# Reading a minibinder's interface with a Bacillales phosphatase

The target is a serine/threonine protein phosphatase from Bacillales, or possibly one domain of it.

Target sequence: MKYINEVRSIAREIFISDIHGQCEAFTSLLTKLDYDPAEDILYLLGDYIDRGPQSYDVIDYLLELKDKAGPRITFLKGNHEAMMLHAFQNEEDSDVSLWMQNGGKEALRSYVGDDLISSPFDEIQHVIRRDYPDHLDFIQNLQLYEETKDHILVHAGIDPSLDNWKEASAETFVWMRSPFLETNHSTGKTVIFGHTPTLTLHQDSSVWFQSDKIGIDGGAGFQKQLNALIYENAEYSTVSVPIEA

The site combines helices and loops. Its nonpolar surfaces include L98, W175, P197, L199 and F222, alongside polar Q101 and N102 and charged R51, D95 and R177.

Our binder is a helical miniprotein of 68 residues.

Starting sequence: MREELYNLIKSWFESGLYTIDEMFELSLEEVKKRFPELGLTDEQIFVLFIDGVADFQYYYLVIKRPKR

Predicted complex (target, then binder):
Amino acid sequence: MKYINEVRSIAREIFISDIHGQCEAFTSLLTKLDYDPAEDILYLLGDYIDRGPQSYDVIDYLLELKDKAGPRITFLKGNHEAMMLHAFQNEEDSDVSLWMQNGGKEALRSYVGDDLISSPFDEIQHVIRRDYPDHLDFIQNLQLYEETKDHILVHAGIDPSLDNWKEASAETFVWMRSPFLETNHSTGKTVIFGHTPTLTLHQDSSVWFQSDKIGIDGGAGFQKQLNALIYENAEYSTVSVPIEA
Amino acid sequence: MREELYNLIKSWFESGLYTIDEMFELSLEEVKKRFPELGLTDEQIFVLFIDGVADFQYYYLVIKRPKR
Repeated sequence: MKYINEVRSIAREIFISDIHGQCEAFTSLLTKLDYDPAEDILYLLGDYIDRGPQSYDVIDYLLELKDKAGPRITFLKGNHEAMMLHAFQNEEDSDVSLWMQNGGKEALRSYVGDDLISSPFDEIQHVIRRDYPDHLDFIQNLQLYEETKDHILVHAGIDPSLDNWKEASAETFVWMRSPFLETNHSTGKTVIFGHTPTLTLHQDSSVWFQSDKIGIDGGAGFQKQLNALIYENAEYSTVSVPIEA
Repeated sequence: MREELYNLIKSWFESGLYTIDEMFELSLEEVKKRFPELGLTDEQIFVLFIDGVADFQYYYLVIKRPKR
């Protein structure tokens, strides 16, 4: 049942967030990590789309990784995926406008190209529903959170005032900032999160470590860097790649 | 200064005319014009801008919005 002469190795856990359409940076980061979908456990914390040029390629690659890694990969929902879903479901001008202002046009362009991007949103939406239903299904089924032995995983944060953090709204999990960022929570686990670029937290795009939380958003959607946090043998390390302009 | 930049960001979002990238370019121009004595670098203005955008989206669209 156990290895003779060896301590059983616990799988390496890797956390990445806020890819924002930077598919080349993402694949570069995975190469730098020597990522193995058969052995590593990968947690992706949301904001795969928008701003960057390759949103289509990111989602397509995540579907490939889902097939390869099976239960060893987890995909959380970010606020950019929530904005896309709201724009597709409600079609209200304000929902569409908000998403477009937040880089949604670049996401749509990655799917439909330069010629069709000038079409009315209804037409673009129809094309995407027709041609990429597997991408929409993937985005629609993203989780809001995940919990492991040592960690709580969310895109944005938790509400530290709740006795049971899982009872927070979906909006909290994908939009939270204050008071989560400034307040120690009492869950007994370390919260790992994206959404808020660490540049705004400690004036450096590197991973931000606090006693009860770890921020990993390197600002890839703002041409900074893409971070990975690694947890192995109860120790943290980090790897990053710059965003190539 | 932060409150003034936040109000500009709010007005730019409400106009519907600008993307975040365009708003950042506008914020560079406006901060340097209105507050030249602060001597802020582009990177410092970027940090203030991103905080302003995040504050607008979180408080104005998520917290203060009565219905979705």

All structures and binding changes here are computed predictions, with nothing measured. Each variant is built on and compared with the template, the best design so far, which begins as the starting sequence.

## Around the target's Q101 and R177

If we introduce F13Y+R68K, should we expect the binder to improve?

Result: No, expect a decline. In the binder's first helix, Y13 retains phenylalanine's contacts with target Q101, reaches L98 and hydrogen-bonds to N102. Binder position 68 makes no lasting contact either way. Elsewhere, binder D51 loses its salt bridge to target R177, which may outweigh the local gains.

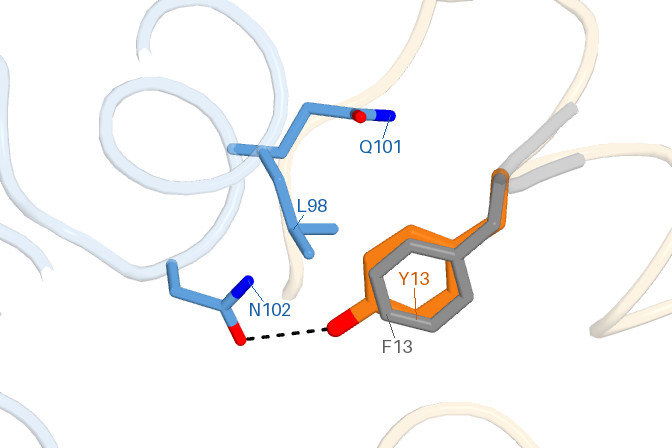
F13Y, with the old side chain gray, the new one orange, and target L98, Q101 and N102 blue. These views use one predicted model apiece and draw its polar contacts as dashes; a bond that most other predictions lack is treated as absent in the text.

Does D55I+L61V reduce the binder's affinity for the target?

Result: Yes, predicted affinity decreases. Both substitutions lie in the binder's third helix. I55 gives up aspartate's glancing contact with target R177, and position 61 moves from target L98 to W175. Binder D51 again loses its salt bridge, a possible contributor.

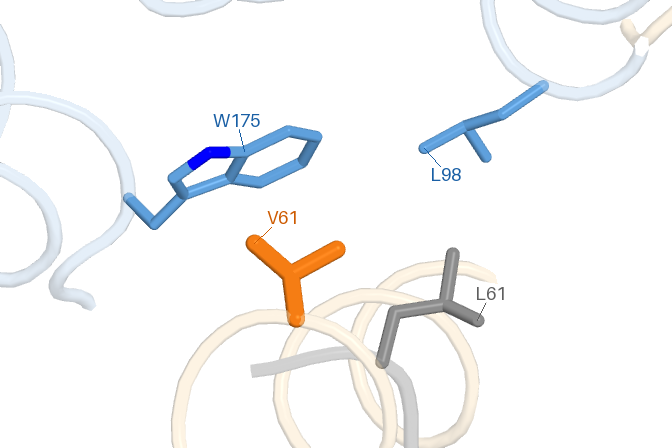
L61V beside target L98 and W175.

Does Y18N+A54Q leave binding better or worse than the template's?

Result: Neither; modelled binding looks about equal. Binder loop position 18 keeps its backbone hydrogen bond to target Q101. The longer Q54 stays against target R177 while reaching P197 and the backbone of H195. Binder F13 loses its hydrogen bond to Q101, so gains and losses may cancel. The template stays.

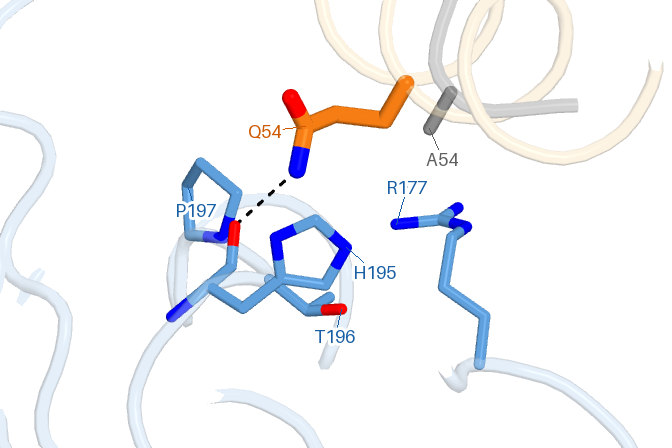
A54Q with target R177, H195, T196 and P197.

Should we expect I20F+F56Y to improve the binder?

Result: Yes, improvement is expected, and both substitutions enter the template. In the binder's second helix, I20 touches target N102 and shares a backbone hydrogen bond with Q101. F20 instead meets target F222, while binder Y56, like F56, has no stable partner. The aromatic pairing may explain the gain, though neither substitution is tested alone.

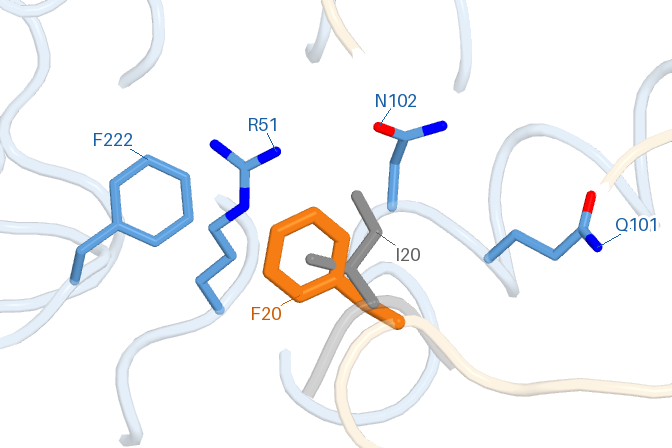
I20F among target R51, Q101, N102 and F222.

Does F13S+D51W weaken binding?

Result: Yes, predicted affinity falls sharply. Binder S13 hydrogen-bonds to target Q101 through the backbone but loses the ring's packing. W51 lies against target R177, T196 and T200, with no charge to pair with the arginine. The binder shifts, its D55 also loses a salt bridge to R177, and its Y58 leaves target W175 and M176. Added bulk seems a poor exchange for these interactions.

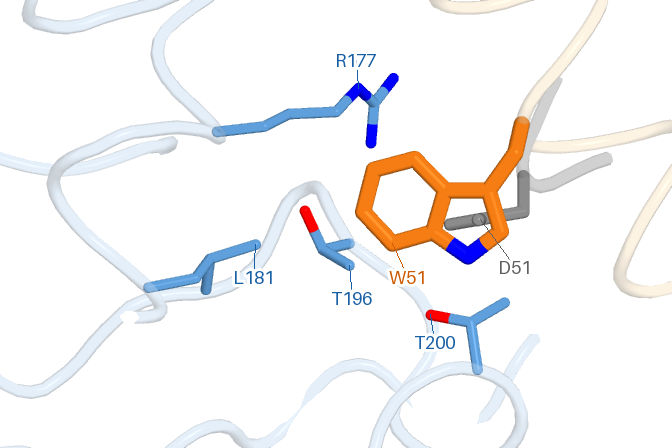
D51W with target R177, L181, T196 and T200.

Is binding better or worse with F20E+F46L?

Result: Better, by prediction, and both substitutions carry forward. Binder E20 trades target F222 for a salt bridge with R51 and restores the backbone bond to Q101. L46 touches target F222, as phenylalanine does. The binder repositions, pairing its R65 with target D95, while its Y58 loses target M176, R177 and S178. Charge pairing plausibly helps, but the credit cannot be divided.

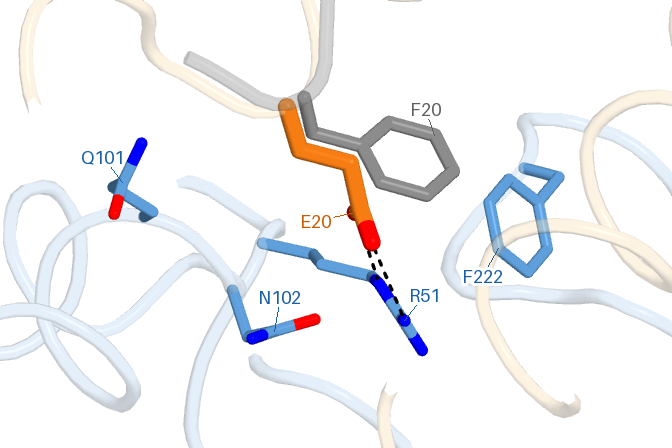
F20E with target R51, Q101, N102 and F222.

## The binder's third helix and tail

If we introduce Y56I+K67H, should the binder improve?

Result: No, expect a decline. Binder Y56 now rests against target L98, a contact isoleucine fails to keep. Neither residue at tail position 67 engages the target steadily. The pose adjusts and adds contacts elsewhere, which apparently do not make up for the missing ring.

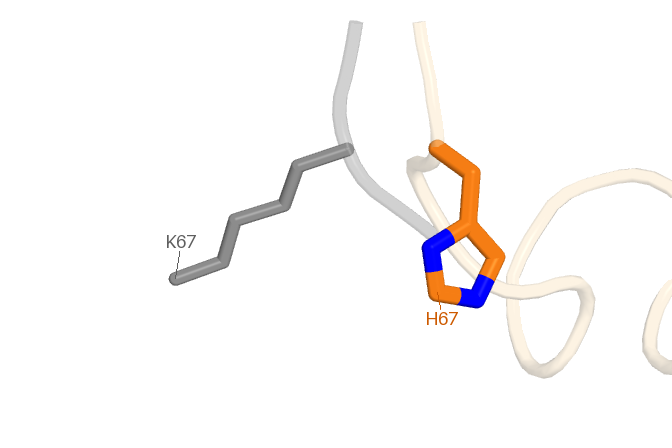
K67H, with the old binder overlaid on the new pose and no target residue near enough to draw.

Does I50W reduce affinity?

Result: Yes, computed affinity drops steeply. Binder I50 nestles among target P197, T200 and F222, whereas tryptophan retains only F222. This lone substitution suggests that the patch suits a compact hydrophobic side chain and cannot comfortably seat a broad ring.

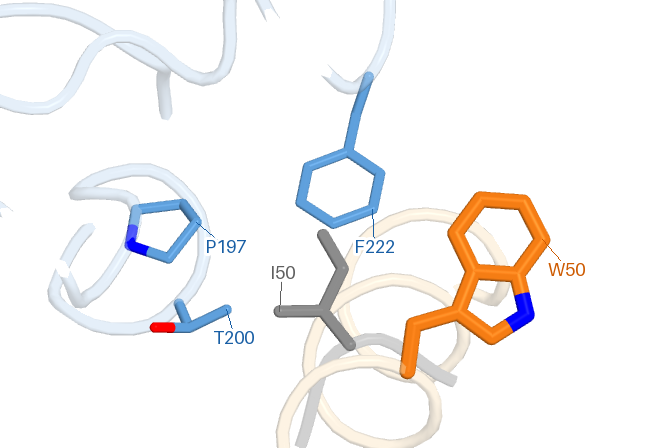
I50W against target P197, T200 and F222.

Does M23N+R68F leave binding better or worse?

Result: Much worse, in the prediction. Binder R68 now forms a salt bridge with target E91, which phenylalanine cannot replace. N23 loses methionine's faint contact with target Q101, and binder R2 approaches the like-charged target R177. Poorer electrostatics may contribute, as might a disturbance of the binder's second helix by asparagine.

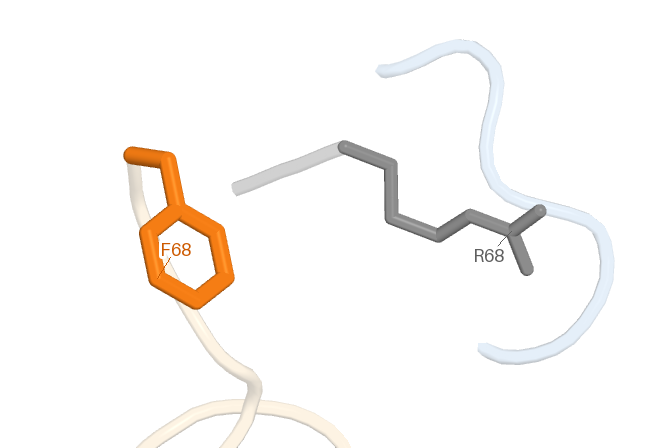
R68F, with the old binder laid over the new pose and no target residue within drawing range.

Would you expect V47A+R65G to improve the binder?

Result: No, a decline is predicted. Binder V47 spans target L199 and T200, but the shorter alanine reaches only T200. Glycine at tail position 65 removes the salt bridge to target D95. Either loss could account for the decline.

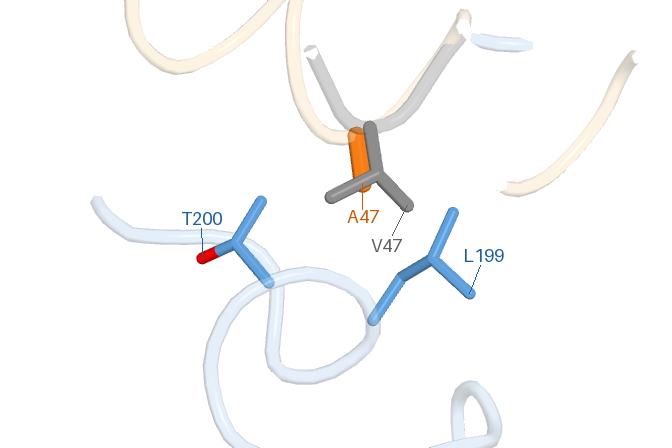
V47A beside target L199 and T200.

## Around the target's L98 and W175

Does Y60W lower affinity?

Result: No, predicted affinity seems steady. Binder Y60 hydrogen-bonds to target S94 and D95 and touches L98. Tryptophan gives up those bonds but lies against D95 and L98. As the pose shifts, binder R65 switches from target D95 to E171. These exchanges appear to balance, and the template keeps tyrosine.

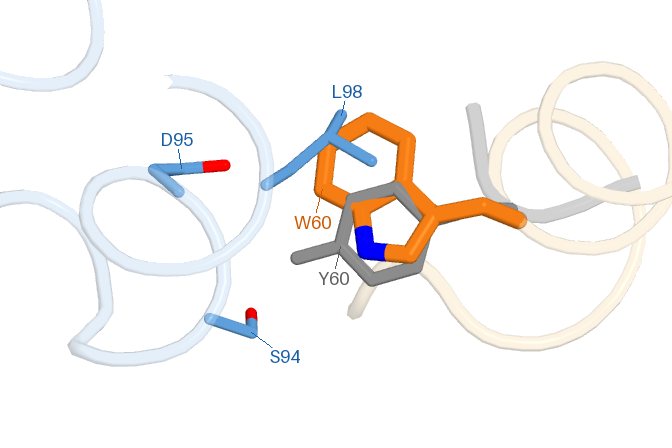
Y60W with target S94, D95 and L98.

Does L61Y bind better or worse than the template?

Result: Better, as modelled, and Y61 joins the template. Leucine here touches only target W175, while tyrosine also extends to M83 and H86. The binder resettles, bringing its Q57, V62 and R65 against target N102, W175 and H86 respectively. The larger ring probably fills space that leucine leaves open.

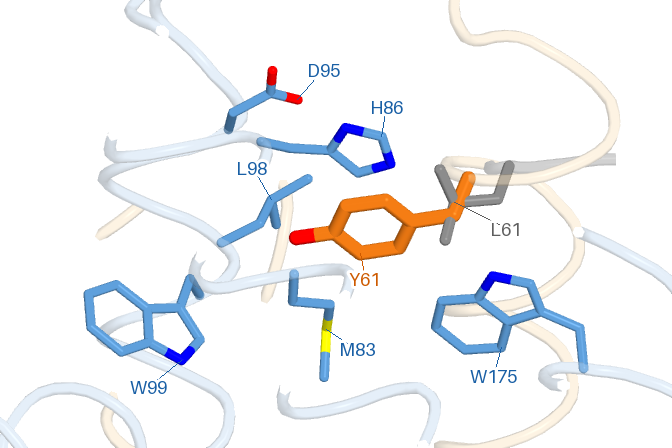
L61Y among target M83, H86, D95, L98, W99 and W175.

If we introduce Y58A+P66L, should we expect a gain?

Result: No, expect a large decline. Binder A58 still touches target W175, though alanine offers much less surface, and L66 loses proline's contact with target E92. Binder Y61 also leaves target M83, and V62 leaves W175, suggesting that the end of the helix sits less snugly.

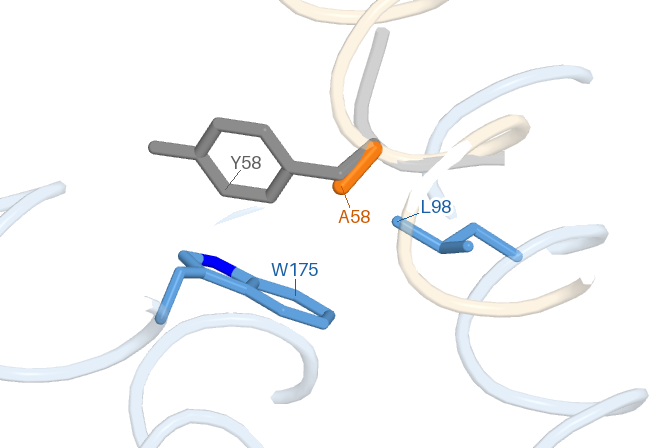
Y58A near target L98 and W175, with the old binder overlaid on the new pose.

Does L46D+Q57Y reduce affinity?

Result: Yes, predicted affinity decreases greatly. Binder D46 loses leucine's light contacts with target L199, F222 and K224. Y57 meets target M83, L98 and W175 but sacrifices glutamine's hydrogen bond to N102. The binder moves, and its F13 comes away from target L98, Q101 and N102. Both a charge near nonpolar surface and a lost polar anchor could be costly.

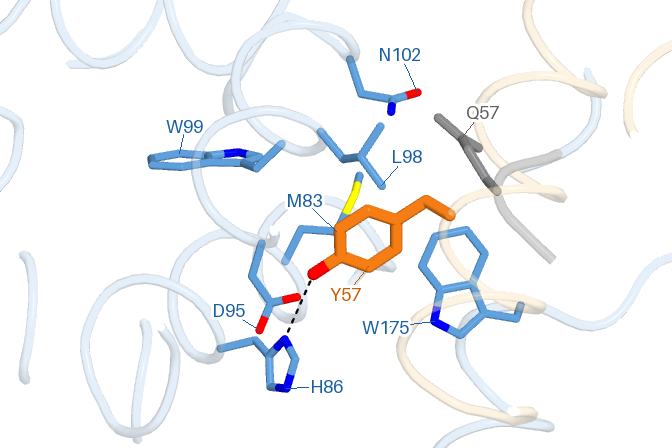
Q57Y with nearby target residues, including M83, L98, N102 and W175.

Is binding better or worse with V62W?

Result: Worse, by prediction. Binder V62 sits against target E171 and W175, whereas tryptophan contacts H86 and D95. Binder Y61 loses its contact with H86, and R65 its hydrogen bond there, so the big ring seems to compete with its own neighbours.

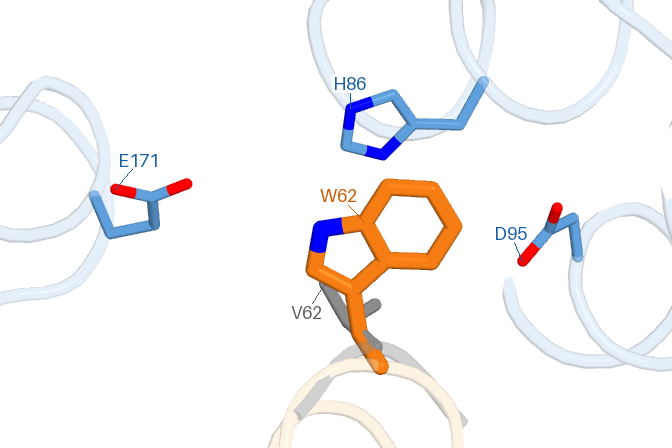
V62W with target H86, D95 and E171, the old binder superimposed on the new pose.

Should we expect M23L+Y58F to improve the binder?

Result: No, expect a steep decline. L23 loses methionine's marginal contact with target Q101, while F58 keeps target W175 and adds E171. The binder adopts a different pose altogether, and these small local changes do not explain so large a fall.

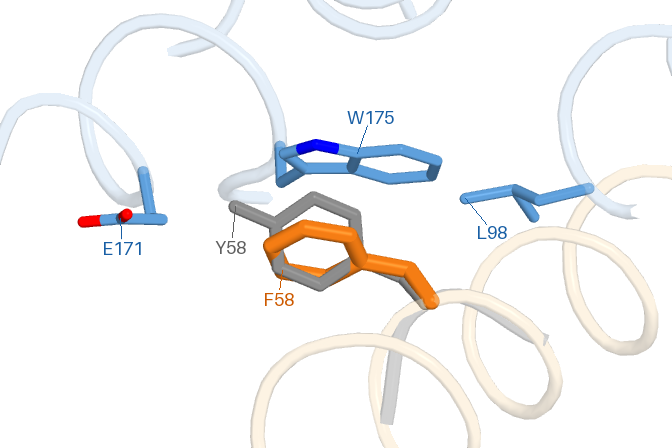
Y58F beside target L98, E171 and W175, with the old binder laid over the new pose.

## The patch at the target's P197, T200 and F222

Does Y18S+I50Y weaken binding?

Result: Yes, modelled affinity is far lower. Binder position 18 loses its backbone hydrogen bond to target Q101, and Y50 keeps target F222 while losing P197 and T200. The binder docks differently. This echoes I50W, although the loop substitution may share responsibility.

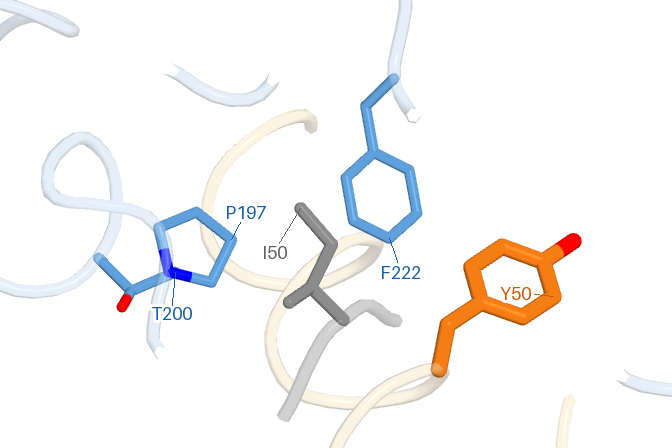
I50Y against target P197, T200 and F222.

Does I50W+Y58D leave binding better or worse?

Result: Far worse, as computed. This time binder W50 touches target P197, L199, T200 and F222, but D58 loses tyrosine's contact with target W175, and binder D51 loses its salt bridge to R177. Since I50W also fares badly alone, touching the whole patch probably does not mean fitting it.

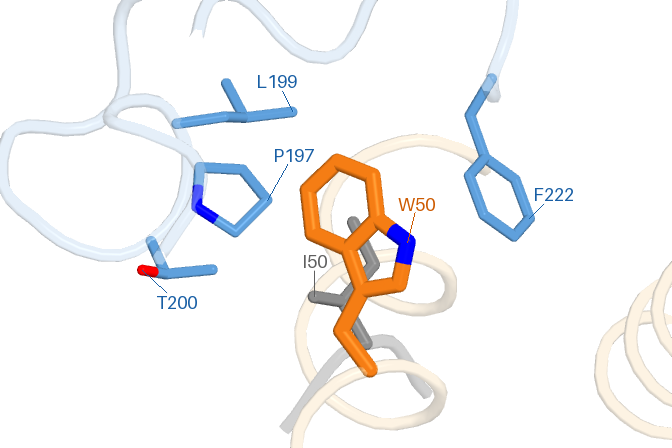
I50W with target P197, L199, T200 and F222.

## The whole interface

The best design carries I20E+F46L+F56Y+L61Y relative to the start and is predicted to bind far better, with a confidently modelled interface.

Final sequence: MREELYNLIKSWFESGLYTEDEMFELSLEEVKKRFPELGLTDEQILVLFIDGVADYQYYYYVIKRPKR

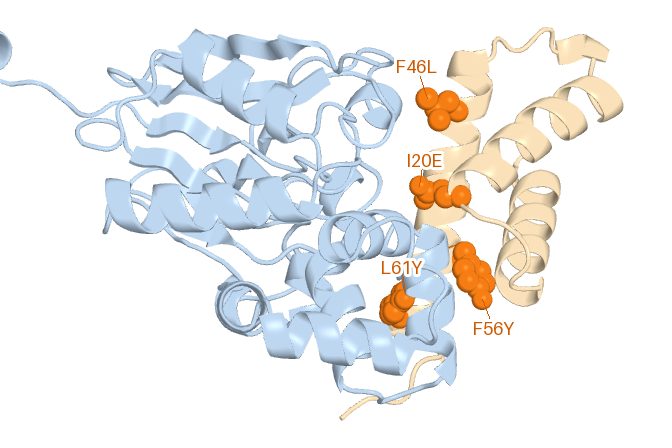
The final complex, with the target pale blue, the binder pale orange and side chains that differ from the start as orange spheres.

What does this target want from a binder? The predictions favor a third helix with side chains sized to each patch. Compact hydrophobic V47 and I50 cover the target's surface around P197, L199, T200 and F222. Binder aromatics Y56, Y58, Y60 and Y61 cover the region around target L98 and W175, with Y61 reaching M83 and H86. Single substitutions give the clearest evidence, supporting isoleucine at 50, tyrosine at 61, valine at 62, and either tyrosine or tryptophan at 60.

Around this packing, the predictions favor complementary polar groups: binder E20 with target R51, D51 with target R177, Q57 with target N102, and R65 with target E91 and D95. Binder positions 13, 18 and 20 hold target Q101 through backbone hydrogen bonds.

They disfavor large rings at binder positions 50 and 62. With less certainty, because the substitutions come in pairs, they also argue against replacing M23, Q57 or Y58, or removing the charges at 51, 65 and 68.